The target is an autophagy-related protein from Petrosaviidae.

Target sequence: MAKSSFKLEHPLERRQAEAARIREKYPDRIPVIVEKAERSDIPDIDKKKYLVPADLTVGQFVYVVRKRIKLSAEKAIFIFVKNSLPPTAAMMSAIYEENKDEDGFLYMTYSGENTFGSV

Starting minibinder sequence: SEEEKAELRRKIQEMKEAAARGDEEALEAAFEEQLQKMDPPDEEDDDDELAYLQYLLYKVHFALLDYLRALNQ

In silico complex, binder last:
């Protein structure tokens, strides 16, 4: 079973259809699913789905996530793609092309710790 | 939805005005306020104008921030 609650709540064919529709209708935007890593003391995110400009950098998207979860400035946040930290200067379009899921969404996980999956 | 679009237009204008007076703090505050209220596009994202305004919020914010920071160099 996938660890993603979004994948557990939505059948693959629905996810595929939605991502394909988004990419076809909005080719300059990236569909992203953002979820909290387990066992992190970081606040939960109330919305998982984001549609962001393709030329946004990873660092700019991290800023967006920080603000959405209302994380105080002194607290660290790490955003992972496939258990690795992507370069902050990379464009979201590049991350998407290299890491998109079979359903067409880009999955990212955030944590307050730099040790994804160390449970 | 018409209320969301009106608020987005208002916030984008507010951000432009803050940047015009060199007020980075006001720019960030306006962006953050709107971001907190904004719901990402969902299965019913056939409102092209709403989707465009949300896209524009991101683009304008980071473009204006880059502009203000370039002025300090």
């Amino acid at each position: 079973m996938a660890k993603s609650s979004f994948k557990l709540e939505h059948p693959l064919e629905r996810r595929q259809a939605e991502a394909a529709r988004i990419r076809e209708k909005y080719p300059d935007r990236i569909p992203v699913i953002v979820e909290k890593a387990e066992r992190s003391d970081i606040p939960d995110i109330d919305k998982k789905k984001y549609l962001v400009p393709a030329d946004l950098t990873v660092g700019q998207f991290v800023y967006v996530v920080r603000k959405r979860i209302k994380l105080s400035a002194e607290k660290a946040i790490f955003i992972f793609v496939k258990n690795s930290l992507p370069p902050t200067a990379a464009m979201m379009s590049a991350i998407y092309e290299e890491n998109k899921d079979e359903d067409g969404f880009l999955y990212m996980t955030y944590s307050g710790e730099n040790t994804f999956g160390s449970v | 939805s018409e209320e969301e679009k009106a608020e987005l237009r208002r916030k984008i204008q507010e951000m432009k005005e803050a940047a015009a007076r060199g007020d980075e703090e006001a720019l960030e505050a306006a962006f953050e306020e709107q971001l907190q209220k904004m719901d990402p596009p969902d299965e019913e994202d056939d409102d092209d104008e709403l989707a465009y305004l949300q896209y524009l919020l991101y683009k304008v914010h980071f473009a204006l921030l880059d502009y203000l920071r370039a002025l300090n160099q």

Every structure and binding outcome here is a computed prediction, and none has been measured experimentally.

The first candidate carries p.Tyr55Ile/p.Lys59Tyr/p.Phe62Trp, and its predicted interaction with the target suffers badly against the starting design. All three swaps lie in the binder's third helix. Originally, Tyr55 rests against target Arg29 and Pro53, Lys59 forms a salt bridge with target Asp55, and Phe62 nestles among target Leu56, Gln60, Tyr63 and Val64. The variant cannot be placed reliably. Losing a charge pair while reshaping two packing residues could explain that, but no single swap can be blamed.

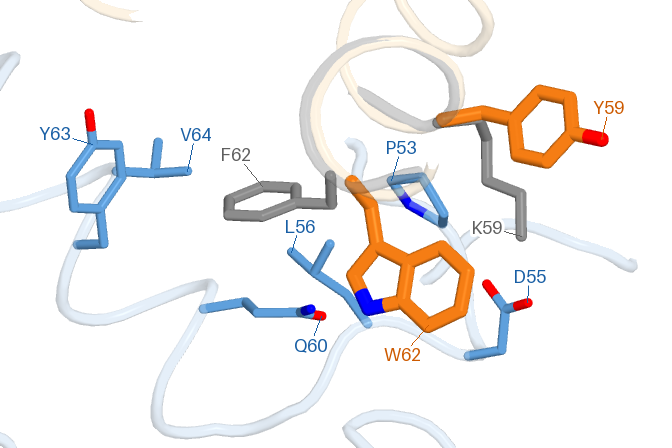
Swaps p.Phe62Trp and p.Lys59Tyr on the earlier pose, with old side chains gray, new ones orange, and target residues, including Pro53, Asp55 and Tyr63, blue. Throughout, dashed lines are the polar contacts of just the one model drawn; the description keeps to bonds found in a majority of the models.

Next, p.Glu28Leu/p.Met38Trp is predicted to destabilize the complex severely. Binder Glu28, in the second helix, hydrogen-bonds to target Tyr63, which a leucine side chain cannot do. Met38, in the following loop, makes a backbone hydrogen bond with target Arg68. No trustworthy pose emerges to show what the replacements do.

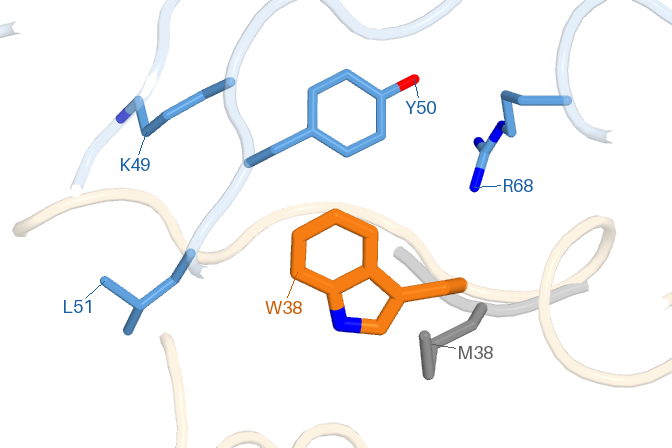
Swap p.Met38Trp laid onto the earlier pose, beside target Lys49, Tyr50, Leu51 and Arg68.

With p.Glu43His/p.Asp48Tyr/p.Phe62Gln, the binder is expected to stick far less tightly. Its loop residue Glu43 only grazes the target, but Asp48, in the third helix, pairs with target Lys25 and hydrogen-bonds to target Tyr26. The variant has no dependable pose. Removing two acids near basic residues may hurt, as may putting a polar amide into Phe62's largely hydrophobic site.

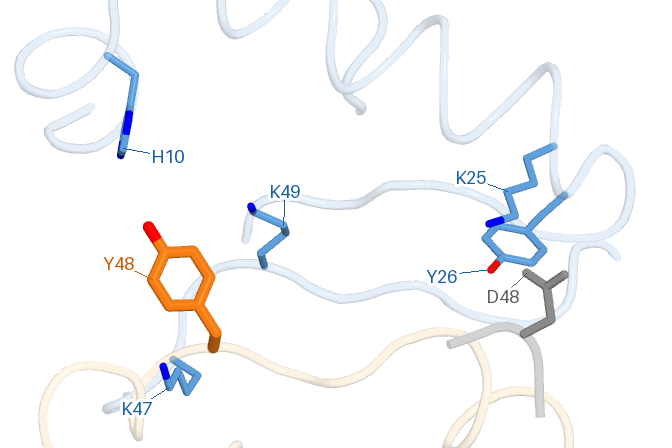
Swap p.Asp48Tyr on the earlier pose, with target residues including Lys25 and Tyr26.

The predicted outcome for p.Phe31Met/p.Asp39Asn/p.Asp48Pro, still against the starting design, is a gain. Locally, it looks unpromising: Met31 hardly reaches target Tyr63, where the phenyl ring sat, Asn39 trades a salt bridge with target Arg68 for contact with target Lys47, and Pro48 gives up the bonds to target Lys25 and Tyr26. However, binder Asp46 gains a salt bridge to target Arg21 and contact with Lys25, while binder Glu28 settles against Tyr63. Perhaps the loop rearranges favorably. All three swaps carry forward as the best design so far.

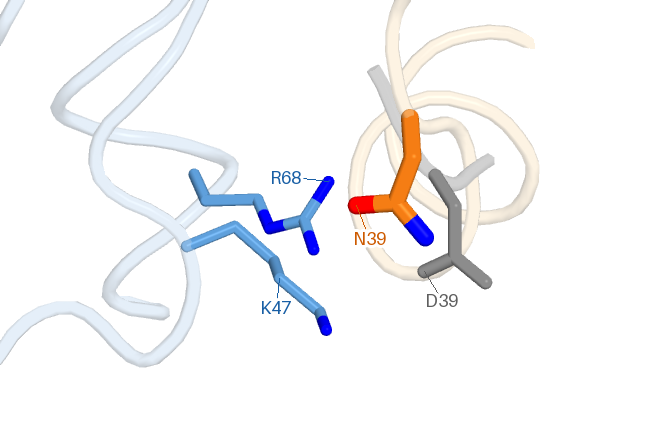
Swap p.Asp39Asn with target Lys47 and Arg68.

On adding p.Pro41Asp, the modelled interaction suffers. This loop proline lies against target Tyr26 and Leu51, whereas aspartate leaves both and merely brushes target Lys49. Contacts at binder Asn39 and Pro40 shift too. A nonpolar ring presumably suits this patch better than a carboxylate, and may help hold the loop's shape.

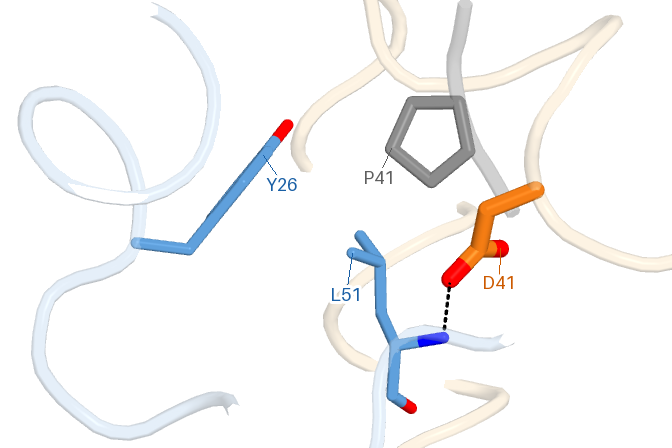
Swap p.Pro41Asp with target Tyr26 and Leu51.

The pair p.Glu28Gln/p.Asp46Ser greatly destabilizes the computed complex. Gln28 preserves both the hydrogen bond and the packing with target Tyr63. Ser46, by contrast, scarcely reaches target Lys25, where aspartate formed salt bridges with target Arg21 and Lys25 and a hydrogen bond with Tyr26. Losing that acid is the likelier cause, although neither swap is tested alone.

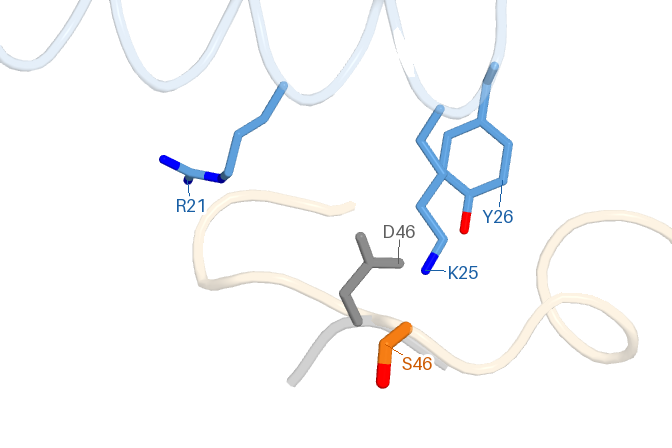
Swap p.Asp46Ser with target Arg21, Lys25 and Tyr26.

Put simply, p.Gln36Tyr/p.Ala51Phe makes the predicted grip much weaker. Gln36, in the binder's second helix, leans on target Lys70. Ala51, in the third, sits against target Tyr26 and makes a backbone hydrogen bond with target Arg29. Such a close approach may leave no room for a phenyl ring, but the variant finds no convincing placement, and Tyr36 could also be responsible.

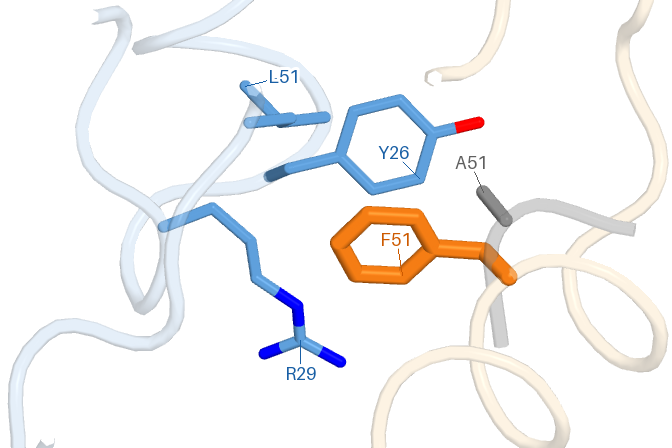
Swap p.Ala51Phe with target Tyr26, Arg29 and Leu51.

For p.Tyr52Phe, compared with the best design so far, the computed outcome is a wash. Either ring at this third-helix position only skims target Arg29, so the hydroxyl seems to contribute little. Tyrosine stays.

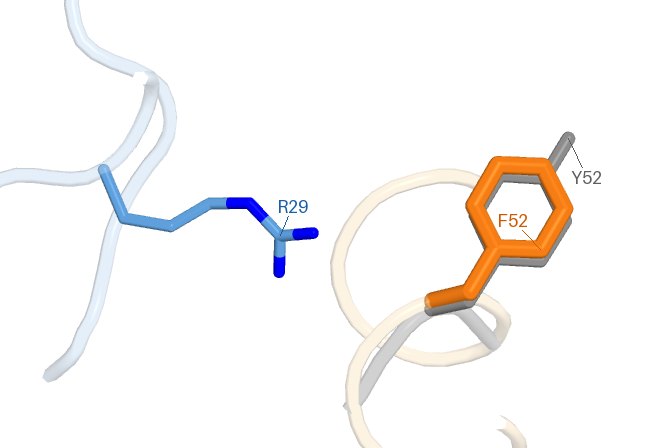
Swap p.Tyr52Phe with target Arg29.

The predicted interaction between the target and the p.Gln36Glu/p.Glu43Tyr variant suffers. Glu36 turns a simple contact with target Lys70 into a salt bridge. Tyr43 removes an acid from beside target Glu18, lies against that residue and Arg21, and adds a backbone hydrogen bond with the latter. Binder Glu28 does lose its packing against target Tyr63, but the local changes look favorable and do not really explain the result.

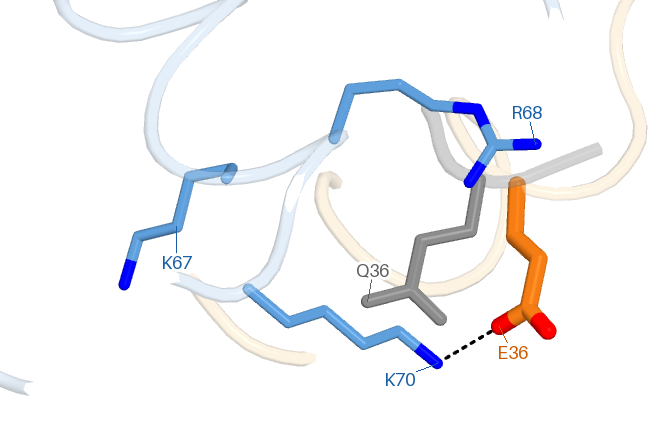
Swap p.Gln36Glu with target Lys67, Arg68 and Lys70.

Introducing p.Leu35Met/p.Asp42Pro strongly destabilizes the modelled complex. In the second helix, Met35 keeps leucine's contacts with target Val64, Lys67 and Arg68 but loses Tyr63. In the loop, Asp42 was only marginally in contact, and Pro42 has no lasting partner. Binder Asn39 and Asp46 also lose packing against target Lys47 and Lys25, respectively. Methionine may fit less snugly, or proline may distort the loop.

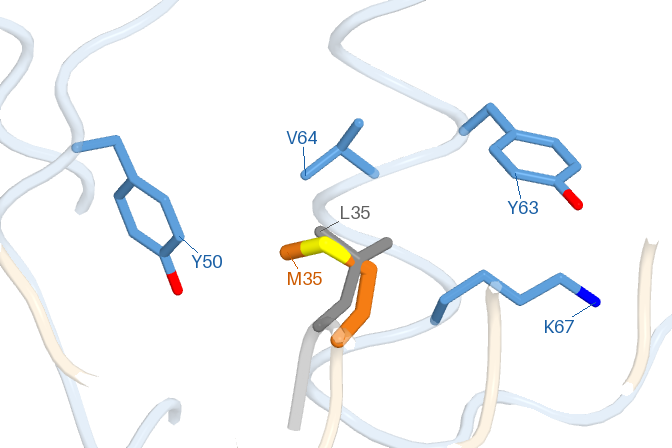
Swap p.Leu35Met with target Tyr50, Tyr63, Val64 and Lys67.

Tried alone, p.Met38Trp is expected to make the binder hold on far less tightly. Again there is no reliable pose, so this swap could by itself account for the second candidate's result. Tryptophan could in principle keep methionine's backbone hydrogen bond with target Arg68, which suggests that the trouble is accommodating a bulky, rigid indole in this loop.

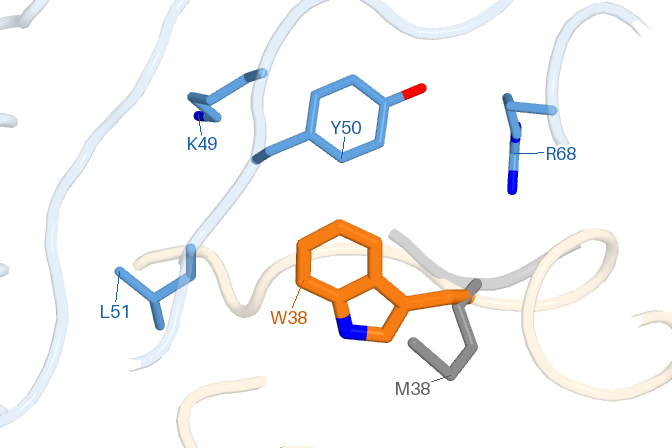
Swap p.Met38Trp overlaid on the earlier pose, with target Lys49, Tyr50, Leu51 and Arg68.

The predicted binding outcome for the reversion p.Met31Phe is a gain over the best design so far. The restored ring lies against target Tyr63, which methionine hardly reached. Binder Leu65 now meets that tyrosine too, and binder Gln36 adds a backbone hydrogen bond with target Arg68. Aromatic packing appears to suit this site, implying that the fourth candidate's benefit came from Asn39, Pro48 or both. Phe31 carries forward with them.

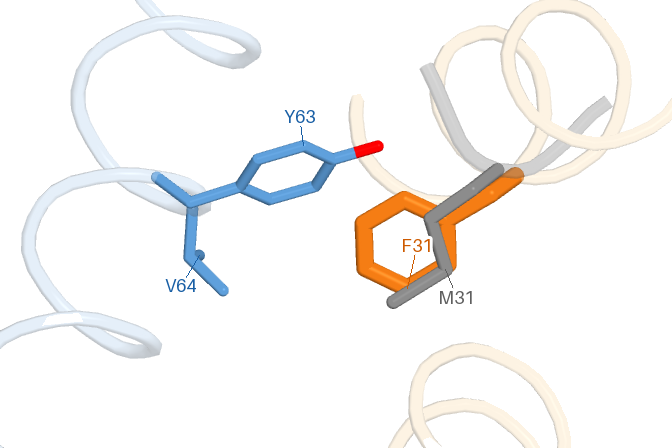
Swap p.Met31Phe with target Tyr63 and Val64.

With p.Glu32Tyr/p.Pro41Trp/p.His61Val, the computed interaction suffers heavily. Tyr32, in the second helix, keeps contact with target Lys67 and adds Lys70. Trp41 retains target Leu51 but exchanges Tyr26 for Ile22. In the third helix, Val61 loses histidine's hydrogen bond and packing with target Tyr63. That loss is a plausible cost, though the three effects cannot be separated here.

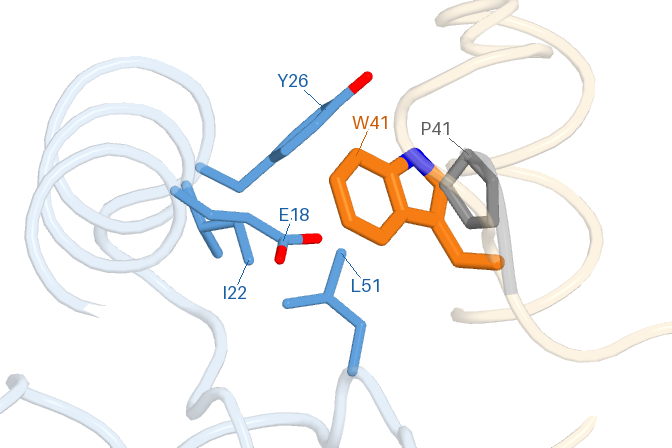
Swap p.Pro41Trp, with the old binder laid onto the new pose, near target Glu18, Ile22, Tyr26 and Leu51.

By itself, p.Glu32Tyr is predicted to destabilize the complex sharply. Both side chains lie against target Lys67, but binder Tyr58 loses contact with target Val52, and binder His61 loses its hydrogen bond to target Tyr63. Glutamate, which formed a salt bridge with Lys67 in the starting design, may provide a charge match that helps seat the helices.

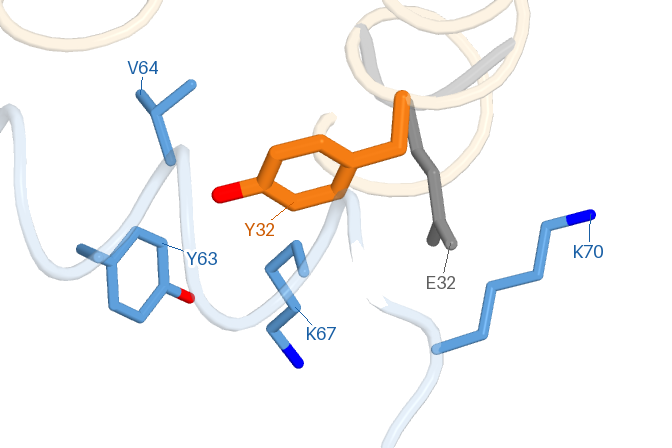
Swap p.Glu32Tyr with target Tyr63, Val64, Lys67 and Lys70.

The swaps p.Glu24Ile/p.Leu57Phe are expected to make the binder stick more tightly. Neither position, in the second and third helices respectively, has a persistent target contact before or after. Binder Phe31, however, now also reaches target Val64 and Lys67. The effect seems indirect, perhaps through better packing within the binder, and neither swap can take the credit alone. Both are kept.

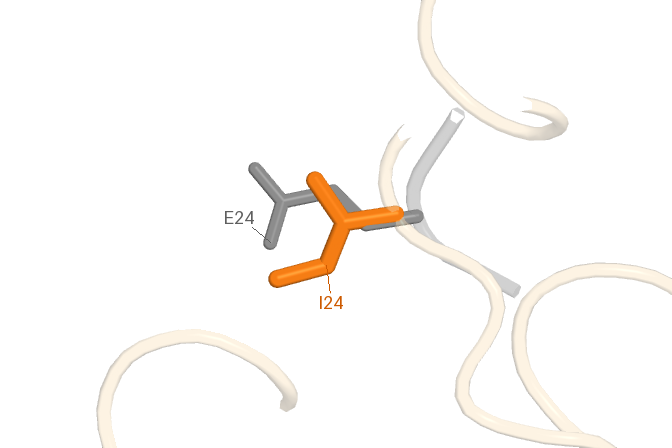
Swap p.Glu24Ile, with no target residue near enough to be drawn.

For p.Leu35Arg, against the best design so far, the predicted outcome is a large loss. Leucine fits against target Val64, Lys67 and Arg68, with a backbone hydrogen bond to the last. The arginine variant has no credible pose, probably because it brings a long, positive side chain into a snug site already flanked by positive charges.

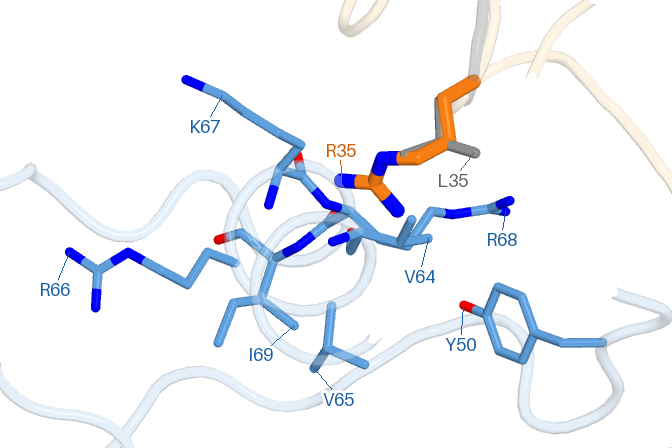
Swap p.Leu35Arg on the earlier pose, with target residues including Val64, Lys67 and Arg68.

The best design overall carries p.Glu24Ile/p.Asp39Asn/p.Asp48Pro/p.Leu57Phe. Its interface is modelled with confidence, and it is predicted to bind far better than the starting design.

Final sequence: SEEEKAELRRKIQEMKEAAARGDIEALEAAFEEQLQKMNPPDEEDDDPELAYLQYLFYKVHFALLDYLRALNQ

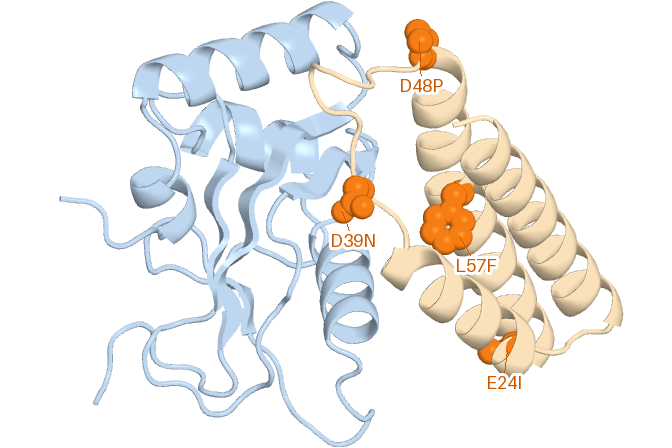
The whole final complex, with the target pale blue, the binder pale orange and side chains that differ from the start as orange spheres.

The predictions favor a binder that surrounds target Tyr63 and Val64 with aromatic and aliphatic side chains: Phe31, Leu35, Tyr58, Phe62 and Leu65, with Glu28 and His61 supplying hydrogen bonds to the tyrosine. They also favor matched charges, with binder Asp46 engaging target Arg21 and Lys25, binder Glu28 and Glu32 beside target Lys67, and binder Lys59 opposite target Asp55. Elsewhere, the preferred design keeps compact Pro41 against target Leu51, small Ala51 against target Tyr26, aromatic Tyr55 against target Arg29 and Pro53, and backbone hydrogen bonds linking Leu35, Gln36 and Met38 with target Arg68. Away from the interface, the hydrophobic pair Ile24 and Phe57 appears to help.

In the binder, the predictions argue most directly against tyrosine at 32, arginine at 35, tryptophan at 38 and aspartate at 41. Removing the acid at 46, enlarging Ala51, or replacing His61 or Phe62 also looks risky, though that evidence comes only from combined swaps.